User: The target is 2-deoxy-scyllo-inosamine dehydrogenase: MKAVQVVGYGKPLRMAEVAAPEVTGPHDVIVRIGGAGVCRTDLHILEGQWAEKSGVTLPYTIGHENAGWVHAVGSAVTNVAEGDKVIVHPLITCGLCRPCRSGDDVHCEQSAFPGIDTAGGYAEYLRTSARSVVRIGDSLEPADVAALADAGLTAYHAAAKAARKLRPGDRCVVIGAGGLGHIGIQVLKAMTAAELIVVDRNPDAVQLALAIGADHGVVAGGQHVEEVLESTGGQGAETVIDFVGEGGATRDGVAMLRRAGDYHVVGYGENIDIPTIDIISTEINFIGNLVGSYNDLCELMVLAAQGRVRLHTTKYPLDRFQDALDDLADGRIRGRAILIP

The starting design is a 94-residue minibinder: SFAQKVLSELLELKKEMKEVLEKKSDSLSSSEKKELKSILSKNNRLILLFFSMSSQEDDMSWGDGSSIDNVLAYIYRQLKKVKREFERFVERNR

Predicted structure:
Amino acid sequence: MKAVQVVGYGKPLRMAEVAAPEVTGPHDVIVRIGGAGVCRTDLHILEGQWAEKSGVTLPYTIGHENAGWVHAVGSAVTNVAEGDKVIVHPLITCGLCRPCRSGDDVHCEQSAFPGIDTAGGYAEYLRTSARSVVRIGDSLEPADVAALADAGLTAYHAAAKAARKLRPGDRCVVIGAGGLGHIGIQVLKAMTAAELIVVDRNPDAVQLALAIGADHGVVAGGQHVEEVLESTGGQGAETVIDFVGEGGATRDGVAMLRRAGDYHVVGYGENIDIPTIDIISTEINFIGNLVGSYNDLCELMVLAAQGRVRLHTTKYPLDRFQDALDDLADGRIRGRAILIP
Amino acid sequence: SFAQKVLSELLELKKEMKEVLEKKSDSLSSSEKKELKSILSKNNRLILLFFSMSSQEDDMSWGDGSSIDNVLAYIYRQLKKVKREFERFVERNR
């Protein structure tokens, strides 16, 4: 098969002919790739000069945002069959640790990361596990949804946790309408009747947020905390979801929150610095969010099949992988870049 | 880059710990295997944090890029703690 490989660190990626993966274990699933998402993780793997020390055997294939069709299954696979359309959860998990047993497999104690520490999806075929494949609706095309496996999953995890607690007439502030935030807005609109208030420094991002279903848009220009408080009757919002996590977004987001409200942390880069007495006196909650579970991906794909969550994609042939990586590095990609074998 | 240095050291440490589990499987007690698997789990969590951070890099748009360097520095400090814990484990089980 054709595959894009790391052949040496500090060396360019190369298209190579390699052995196609085969079923070697009872739970293996071979996926024929219909789309492989391109992300900054792939750029970080390619950057630098550490050819002497590597935790992976070279050459290897990268790519961790994958969707396609089931090509072959191991003897114990029961959840998918040959020809099924699937999206691939970015983790291979053990299924036996307490986090996996609790349905919280993002915290698996024995995880592997295809395209980072094992072979990935910049290829015609990928070997993964029955535990990592999600069957998707027939109306979906793998190339249109592959990037939901990471960016969409992360946005869904936070938005869905928030949505389960939001009642009709509640207010939800979304800080950031970027790559994650715009997916989060669509999920919140699909799952709740809450009033959505979107805050971003970029006026164009605010306009996009309004176009995709936000009820109010606020440009973060110095008066935005007051504007949000005013739009909530002076009380603040029941929920704040912070996709930015830097540049004062955290302080501003806490100031927008009502008593007993939930602050969802998704973006990370600055500290939350709040006196413990202020937490006690307001009874506010801080909630961490890290990627998403297999079950989150299943639920996200239901929304995608209904047309309620959509990505903008720019598609490249697999042999044009370098053009996609260069365009990502130079900030020329609108939405998500997808490699098609 | 510093991102690549951090990732390389995470993956190298994972490989070293997995080799000890494989090569010393019959000589390690159940308690010692559990301890080594706990150390490996800490390293896997740092790989997941690196993955999550790098996949979200473009969404962190309110800063000058310094937030990503701060997160990498945090991951690197945690990695050094995990590495020392593994080295102490190896020293005790020679």

How does it sit?

Advisor: Helix 1 lies along the target's H44–G55 stretch and reaches D117. Helix 2 sets L48 and F51 against largely hydrophobic target surface, then makes polar contacts through S54, S55, D58 and D59. The following loop places W62 among target I175, V199 and V244, while helix 3 touches target E246 and Y268. All structures and binding outcomes here are computed, not measured.

User: Call the best design so far the parent. Is predicted binding stronger or weaker with Q4M, E12Q and M53F?

Advisor: Weaker. M4 trades glutamine's contacts with target E47 and G48 for H44 and I45. Q12 adds a hydrogen bond to the target's G55 backbone, and F53 keeps methionine's contacts with target Y268. These changes don't clearly explain the loss.

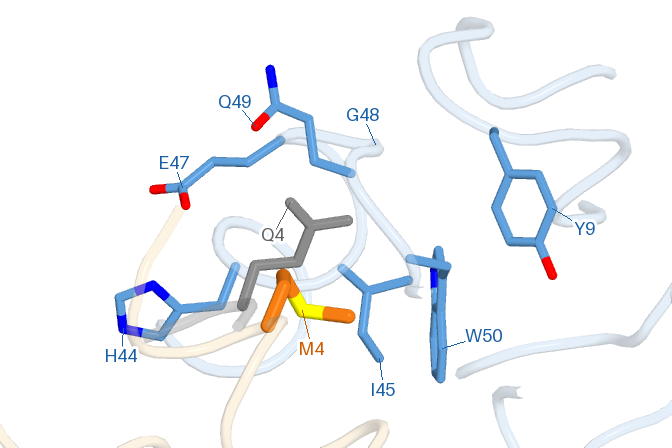
Q4M near target H44, I45, E47 and W50, with the old side chain gray, the new one orange and target residues blue. These views use one predicted model apiece and draw its polar contacts as dashes; the text goes by what most predictions agree on, which may be fewer bonds.

User: Is the K15R, S54G, S67G variant predicted to bind less well than the parent?

Advisor: No, about as well, so the parent stays. R15 still touches target G55, and G54 hydrogen-bonds to target T41 through its backbone. G67 gives up serine's bond to target E246, which suggests that bond is dispensable in this combination.

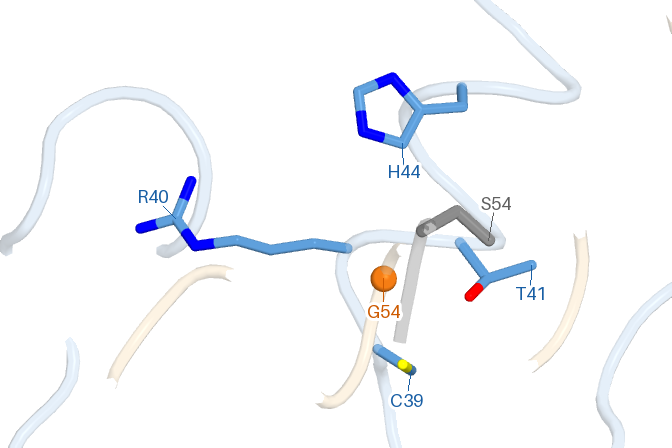
S54G beside target C39, R40, T41 and H44.

User: Would S41E, L48F and F51I make this a weaker binder?

Advisor: Yes, weaker in the prediction. E41 still meets target E109, and F48 adds target V291 to leucine's contacts. I51 gains target T41 and F113 but loses P90, D150 and V291. The shorter, branched isoleucine may fill that pocket poorly, though its effect isn't isolated.

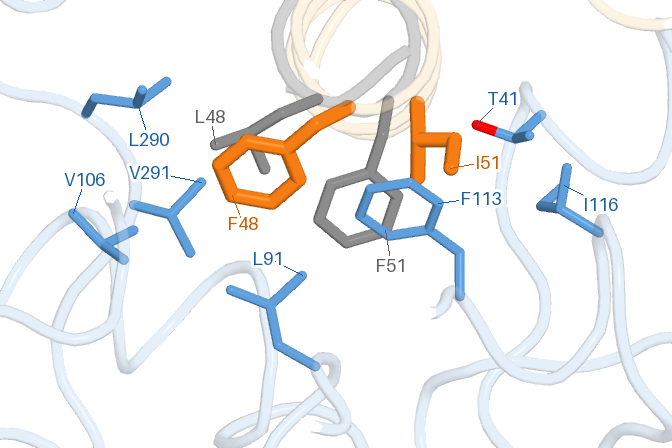
F51I and L48F among target T41, L91, F113, I116 and V291.

User: Does the design bind better with I47Q and W62Y?

Advisor: No, it is predicted to bind far worse. Q47 stays against target F113. Y62 hydrogen-bonds to target H224 and D252 but loses V199, D200 and E246. Plausibly, new polar bonds cannot replace the packing of tryptophan's larger ring, although making position 47 polar may also cost something.

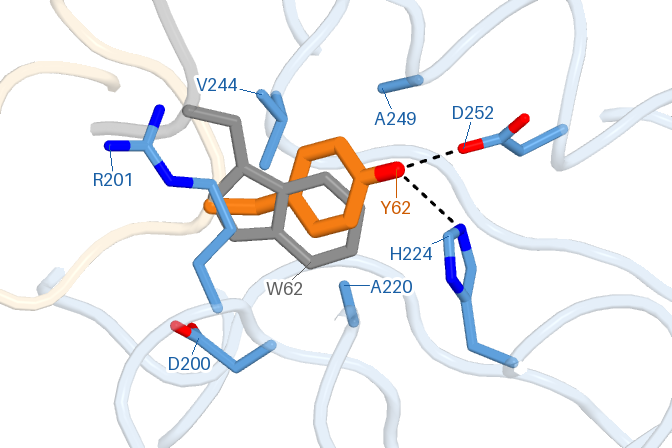
W62Y near target D200, R201, H224 and D252, with the old binder laid onto the new pose.

User: Stronger or weaker: which describes the Q4T, L7I, E12D variant?

Advisor: Neither; computed binding is about equal, and the parent is kept. T4 hydrogen-bonds to target E47 but leaves W50, while I7, like leucine, only grazes the target. D12 shifts from target K53 to the target's S54 and G55. This part of helix 1 seems to tolerate modest changes.

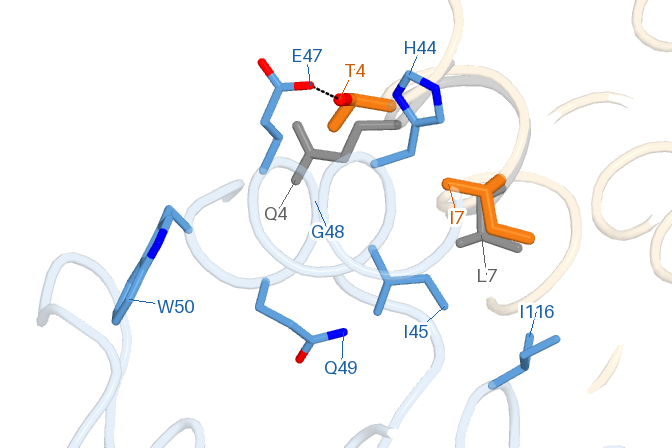
Q4T and L7I near target I45, E47, G48, W50 and I116.

User: Does the S1D, S54E variant bind less well than the parent?

Advisor: Yes, it is predicted to bind less well. D1 replaces a hydrogen bond to target E47 with a negative charge beside that acid, which is probably repulsive. E54 swaps serine's bond to target T41 for one to H44, and binder E57 loses its own bond to that histidine. Either substitution could be responsible.

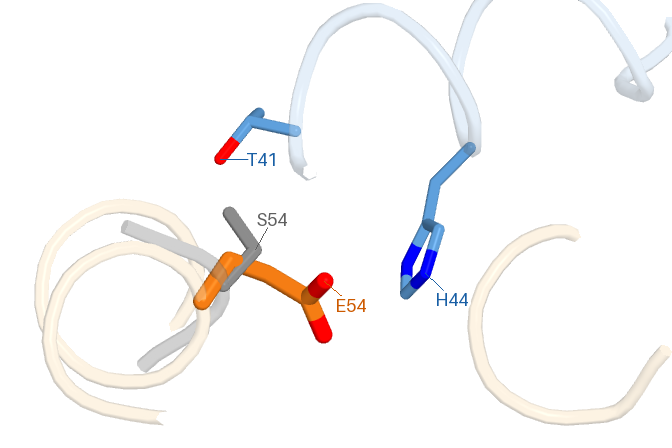
S54E beside target T41 and H44.

User: I wonder whether L11F, K15R and S67I weaken binding.

Advisor: Yes, predicted binding is far weaker. F11 leaves target G55 and D117 for the target's W50, S54 and I116, and binder K14 loses its bond to target S111. R15 now only brushes target G55, and I67 cannot hydrogen-bond to target E246 as serine does. K15R and loss of that E246 bond are tolerated in an earlier variant, so added bulk at 11 or 67 is the likelier cause.

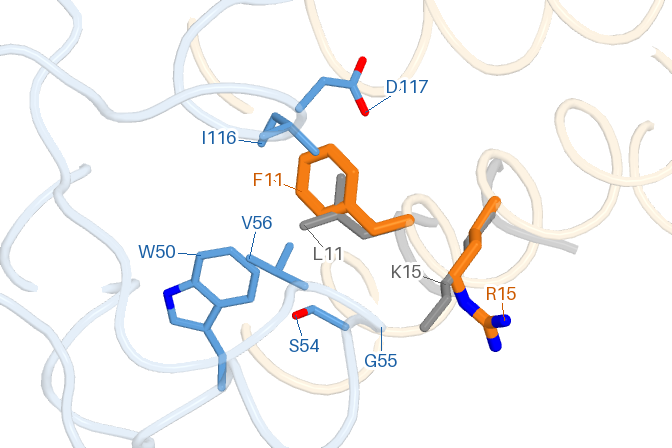
L11F and K15R near target W50, G55, I116 and D117.

User: Is binding better with S55Y, W62L and G63H?

Advisor: No, far worse as modelled. Y55 rests on target L180 but gives up serine's bonds to T41 and D150. Neither L62 nor H63 holds a lasting contact, and binder S61 loses its bond to target E246. The loop appears to lose its anchor, consistent with the W62Y variant.

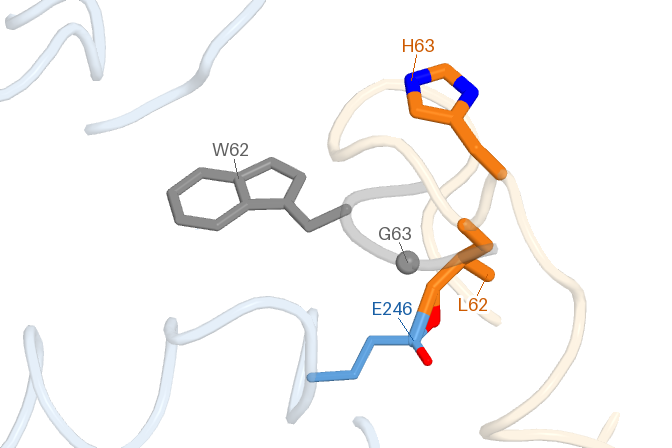
W62L and G63H with target E246, the old binder laid onto the new pose.

User: Pick the word for predicted binding with K37E, R45N and D58N: stronger or weaker?

Advisor: Weaker, by a wide margin. Position 37 hardly reaches target Q110 either way, and N45 loses arginine's hydrogen bond to target H107. Neutral N58 still hydrogen-bonds to target R40 but cannot form aspartate's salt bridge. That pairing may matter, but all three substitutions alter charge.

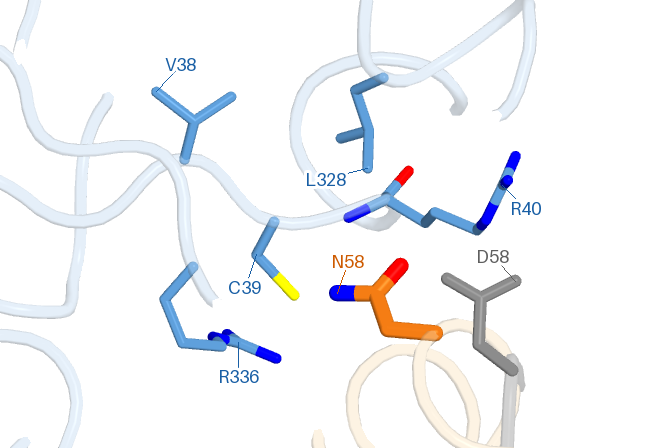
D58N near target C39, R40 and R336.

User: Does the R45L, F51Y, S55L variant bind less well than the parent?

Advisor: Yes, far less well, by prediction. L45 drops the bond to target H107. Y51 keeps only target H64 and I116 from phenylalanine's pocket, perhaps because its hydroxyl fits badly. L55 replaces hydrogen bonds to target T41 and D150 with nonpolar packing around D150, probably a poor exchange beside a carboxylate.

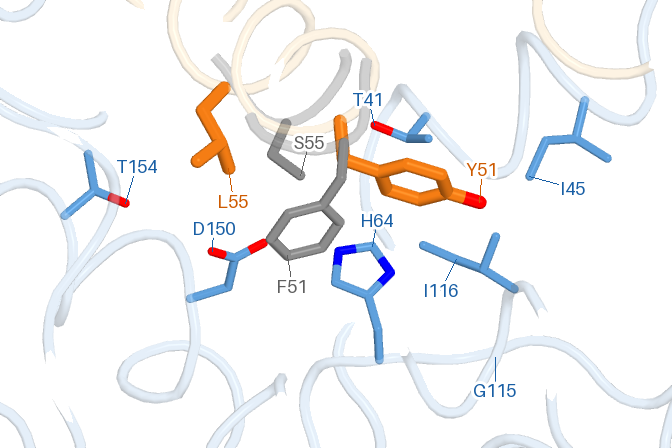
F51Y and S55L among target T41, H64, I116, D150 and T154.

User: Can you tell me whether R45F, F51N and S54I make a weaker binder?

Advisor: Yes, a weaker one is predicted. F45 leaves target H107 for L290, and I54 leaves target T41 for H44. N51 hydrogen-bonds to target T41 but loses P90, D150 and V291, suggesting it is too small or polar for the pocket. Binder D59 also loses its bonds to the target's G179 and L180 backbone.

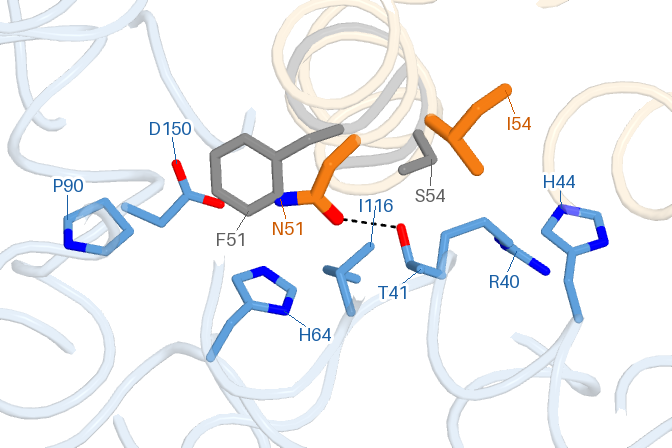
F51N and S54I near target T41, H44, H64, P90 and I116.

User: Do L7M and K14N improve binding?

Advisor: No, computed binding is far worse. M7 gains contact with target W50, but N14 loses both lysine's salt bridge to target D117 and its bond to the S111 backbone. Binder K18 pairs with target D117 instead, apparently without compensating. Length and positive charge at 14 probably matter, though M7 could contribute.

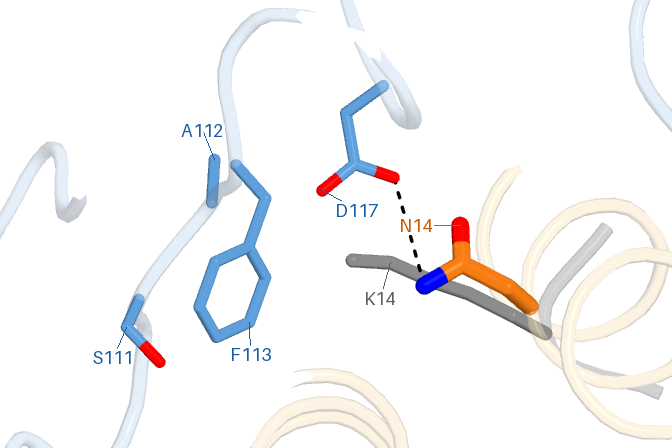
K14N beside target S111, A112, F113 and D117.

User: With F51M and G63S, is predicted binding stronger or weaker?

Advisor: Weaker. M51 retains target H64, P90, I116 and V291, loses D150, and bonds to T41 through its backbone. S63 still hydrogen-bonds to target E246. The cost may lie nearby: binder S55 loses its bond to target D150, and binder D58 its salt bridge to target R40.

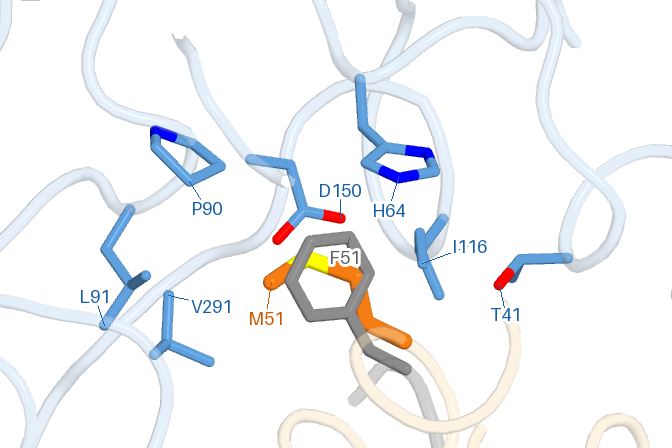
F51M among target H64, P90, L91, I116, D150 and V291.

User: Does the K37I, F51M, Q56I variant bind less well than the parent?

Advisor: No, it is predicted to bind better, and it becomes the parent. I37 settles against target Q110, which lysine scarcely reaches. I56 keeps glutamine's contact with target L180 and adds V266 and Y268, surfaces suited to a nonpolar side chain. M51 makes the same contacts as in the weaker F51M, G63S variant, so the isoleucines may supply the gain, though neither is tested alone.

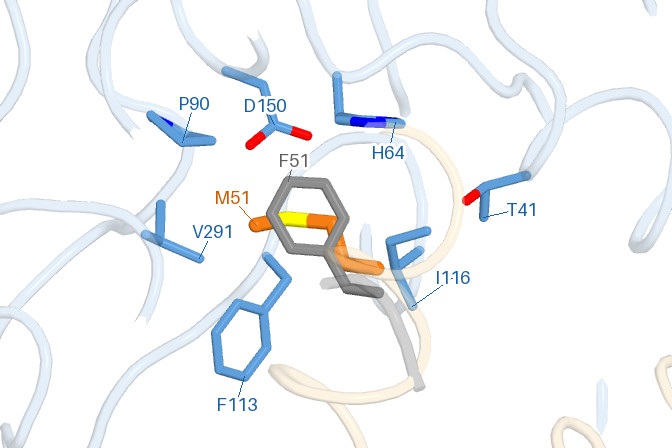
F51M with target T41, H64, P90, F113, I116 and V291.

User: Would R45Q and S54G weaken this new parent?

Advisor: Not weaken it; predicted binding is stronger, and both substitutions carry forward. R45 has no stable target contact in this parent, and Q45 only skims target H107. G54 gives up serine's packing on target C39, R40 and T41 and its bonds to T41, while binder L11 regains target G55. The contacts don't readily explain the gain. S54G also appears in an earlier neutral variant, so glycine is no sure benefit by itself.

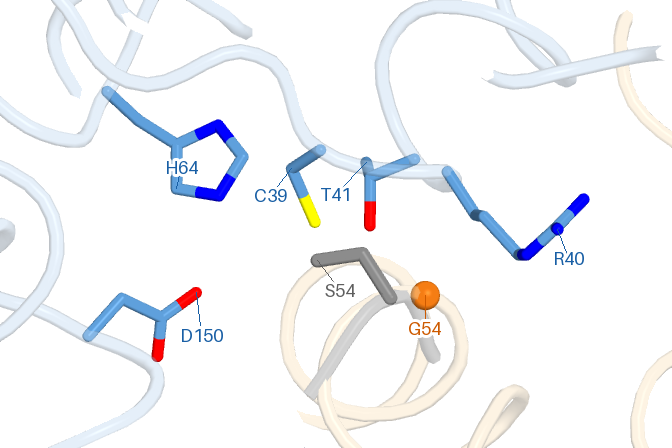
S54G near target C39, R40, T41, H64 and D150.

User: Does it bind better with E19K and G63S?

Advisor: No, about the same in the prediction, so neither is kept. Position 19 makes no lasting contact with either charge. S63 keeps glycine's backbone bond to target E246 and adds a side-chain bond, with no evident benefit.

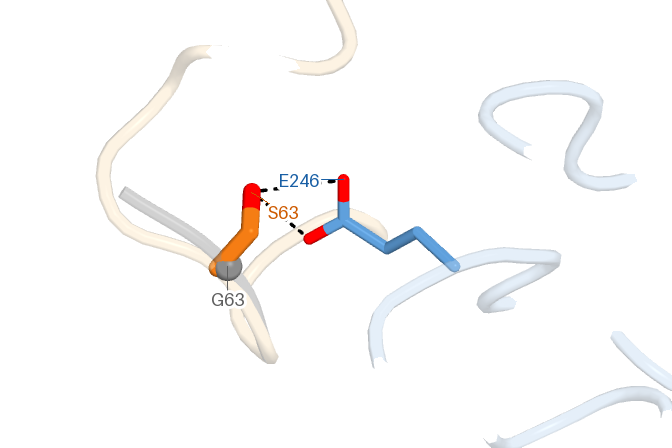
G63S beside target E246.

User: Which design comes out best overall?

Advisor: The one carrying K37I, R45Q, F51M, S54G and Q56I. It is predicted to bind better than the start, with a confidently modelled interface.

Its sequence is: SFAQKVLSELLELKKEMKEVLEKKSDSLSSSEKKELISILSKNNQLILLFMSMGSIEDDMSWGDGSSIDNVLAYIYRQLKKVKREFERFVERNR

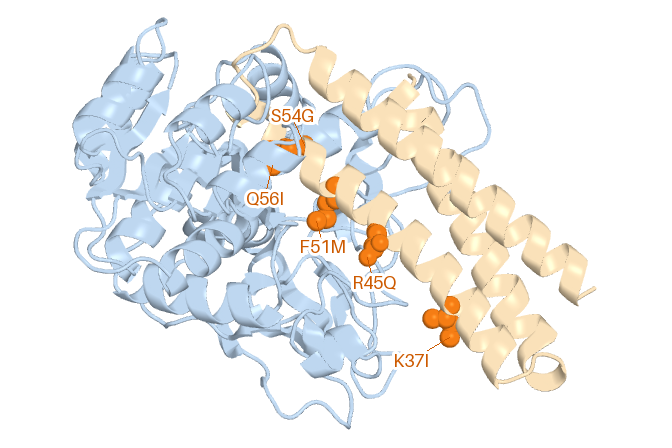
The final complex, with the target pale blue, the binder pale orange and side chains that differ from the start as orange spheres.

User: What does this target want from a binder?

Advisor: The predictions favor hydrophobic anchors flanked by specific polar contacts, though every variant combines substitutions, so individual roles are inferred. Binder W62 fills the site around target I175, V199 and V244. Methionine or phenylalanine at 51 reaches target P90 and V291, L48 lies on target L91 and F113, and the best design adds isoleucines at 37 and 56.

Among polar contacts, they favor positive K14 against target D117, negative D58 against target R40, small S55 bonding to target D150, and D59 against the target's G178–G181 backbone. Glutamine at 45 and glycine at 54 are favored together.

They disfavor variants that shrink binder W62, put isoleucine, asparagine or tyrosine at 51, add bulk at 11, 54 or 55, remove the charge at 14 or 58, or place an acid at position 1 beside target E47.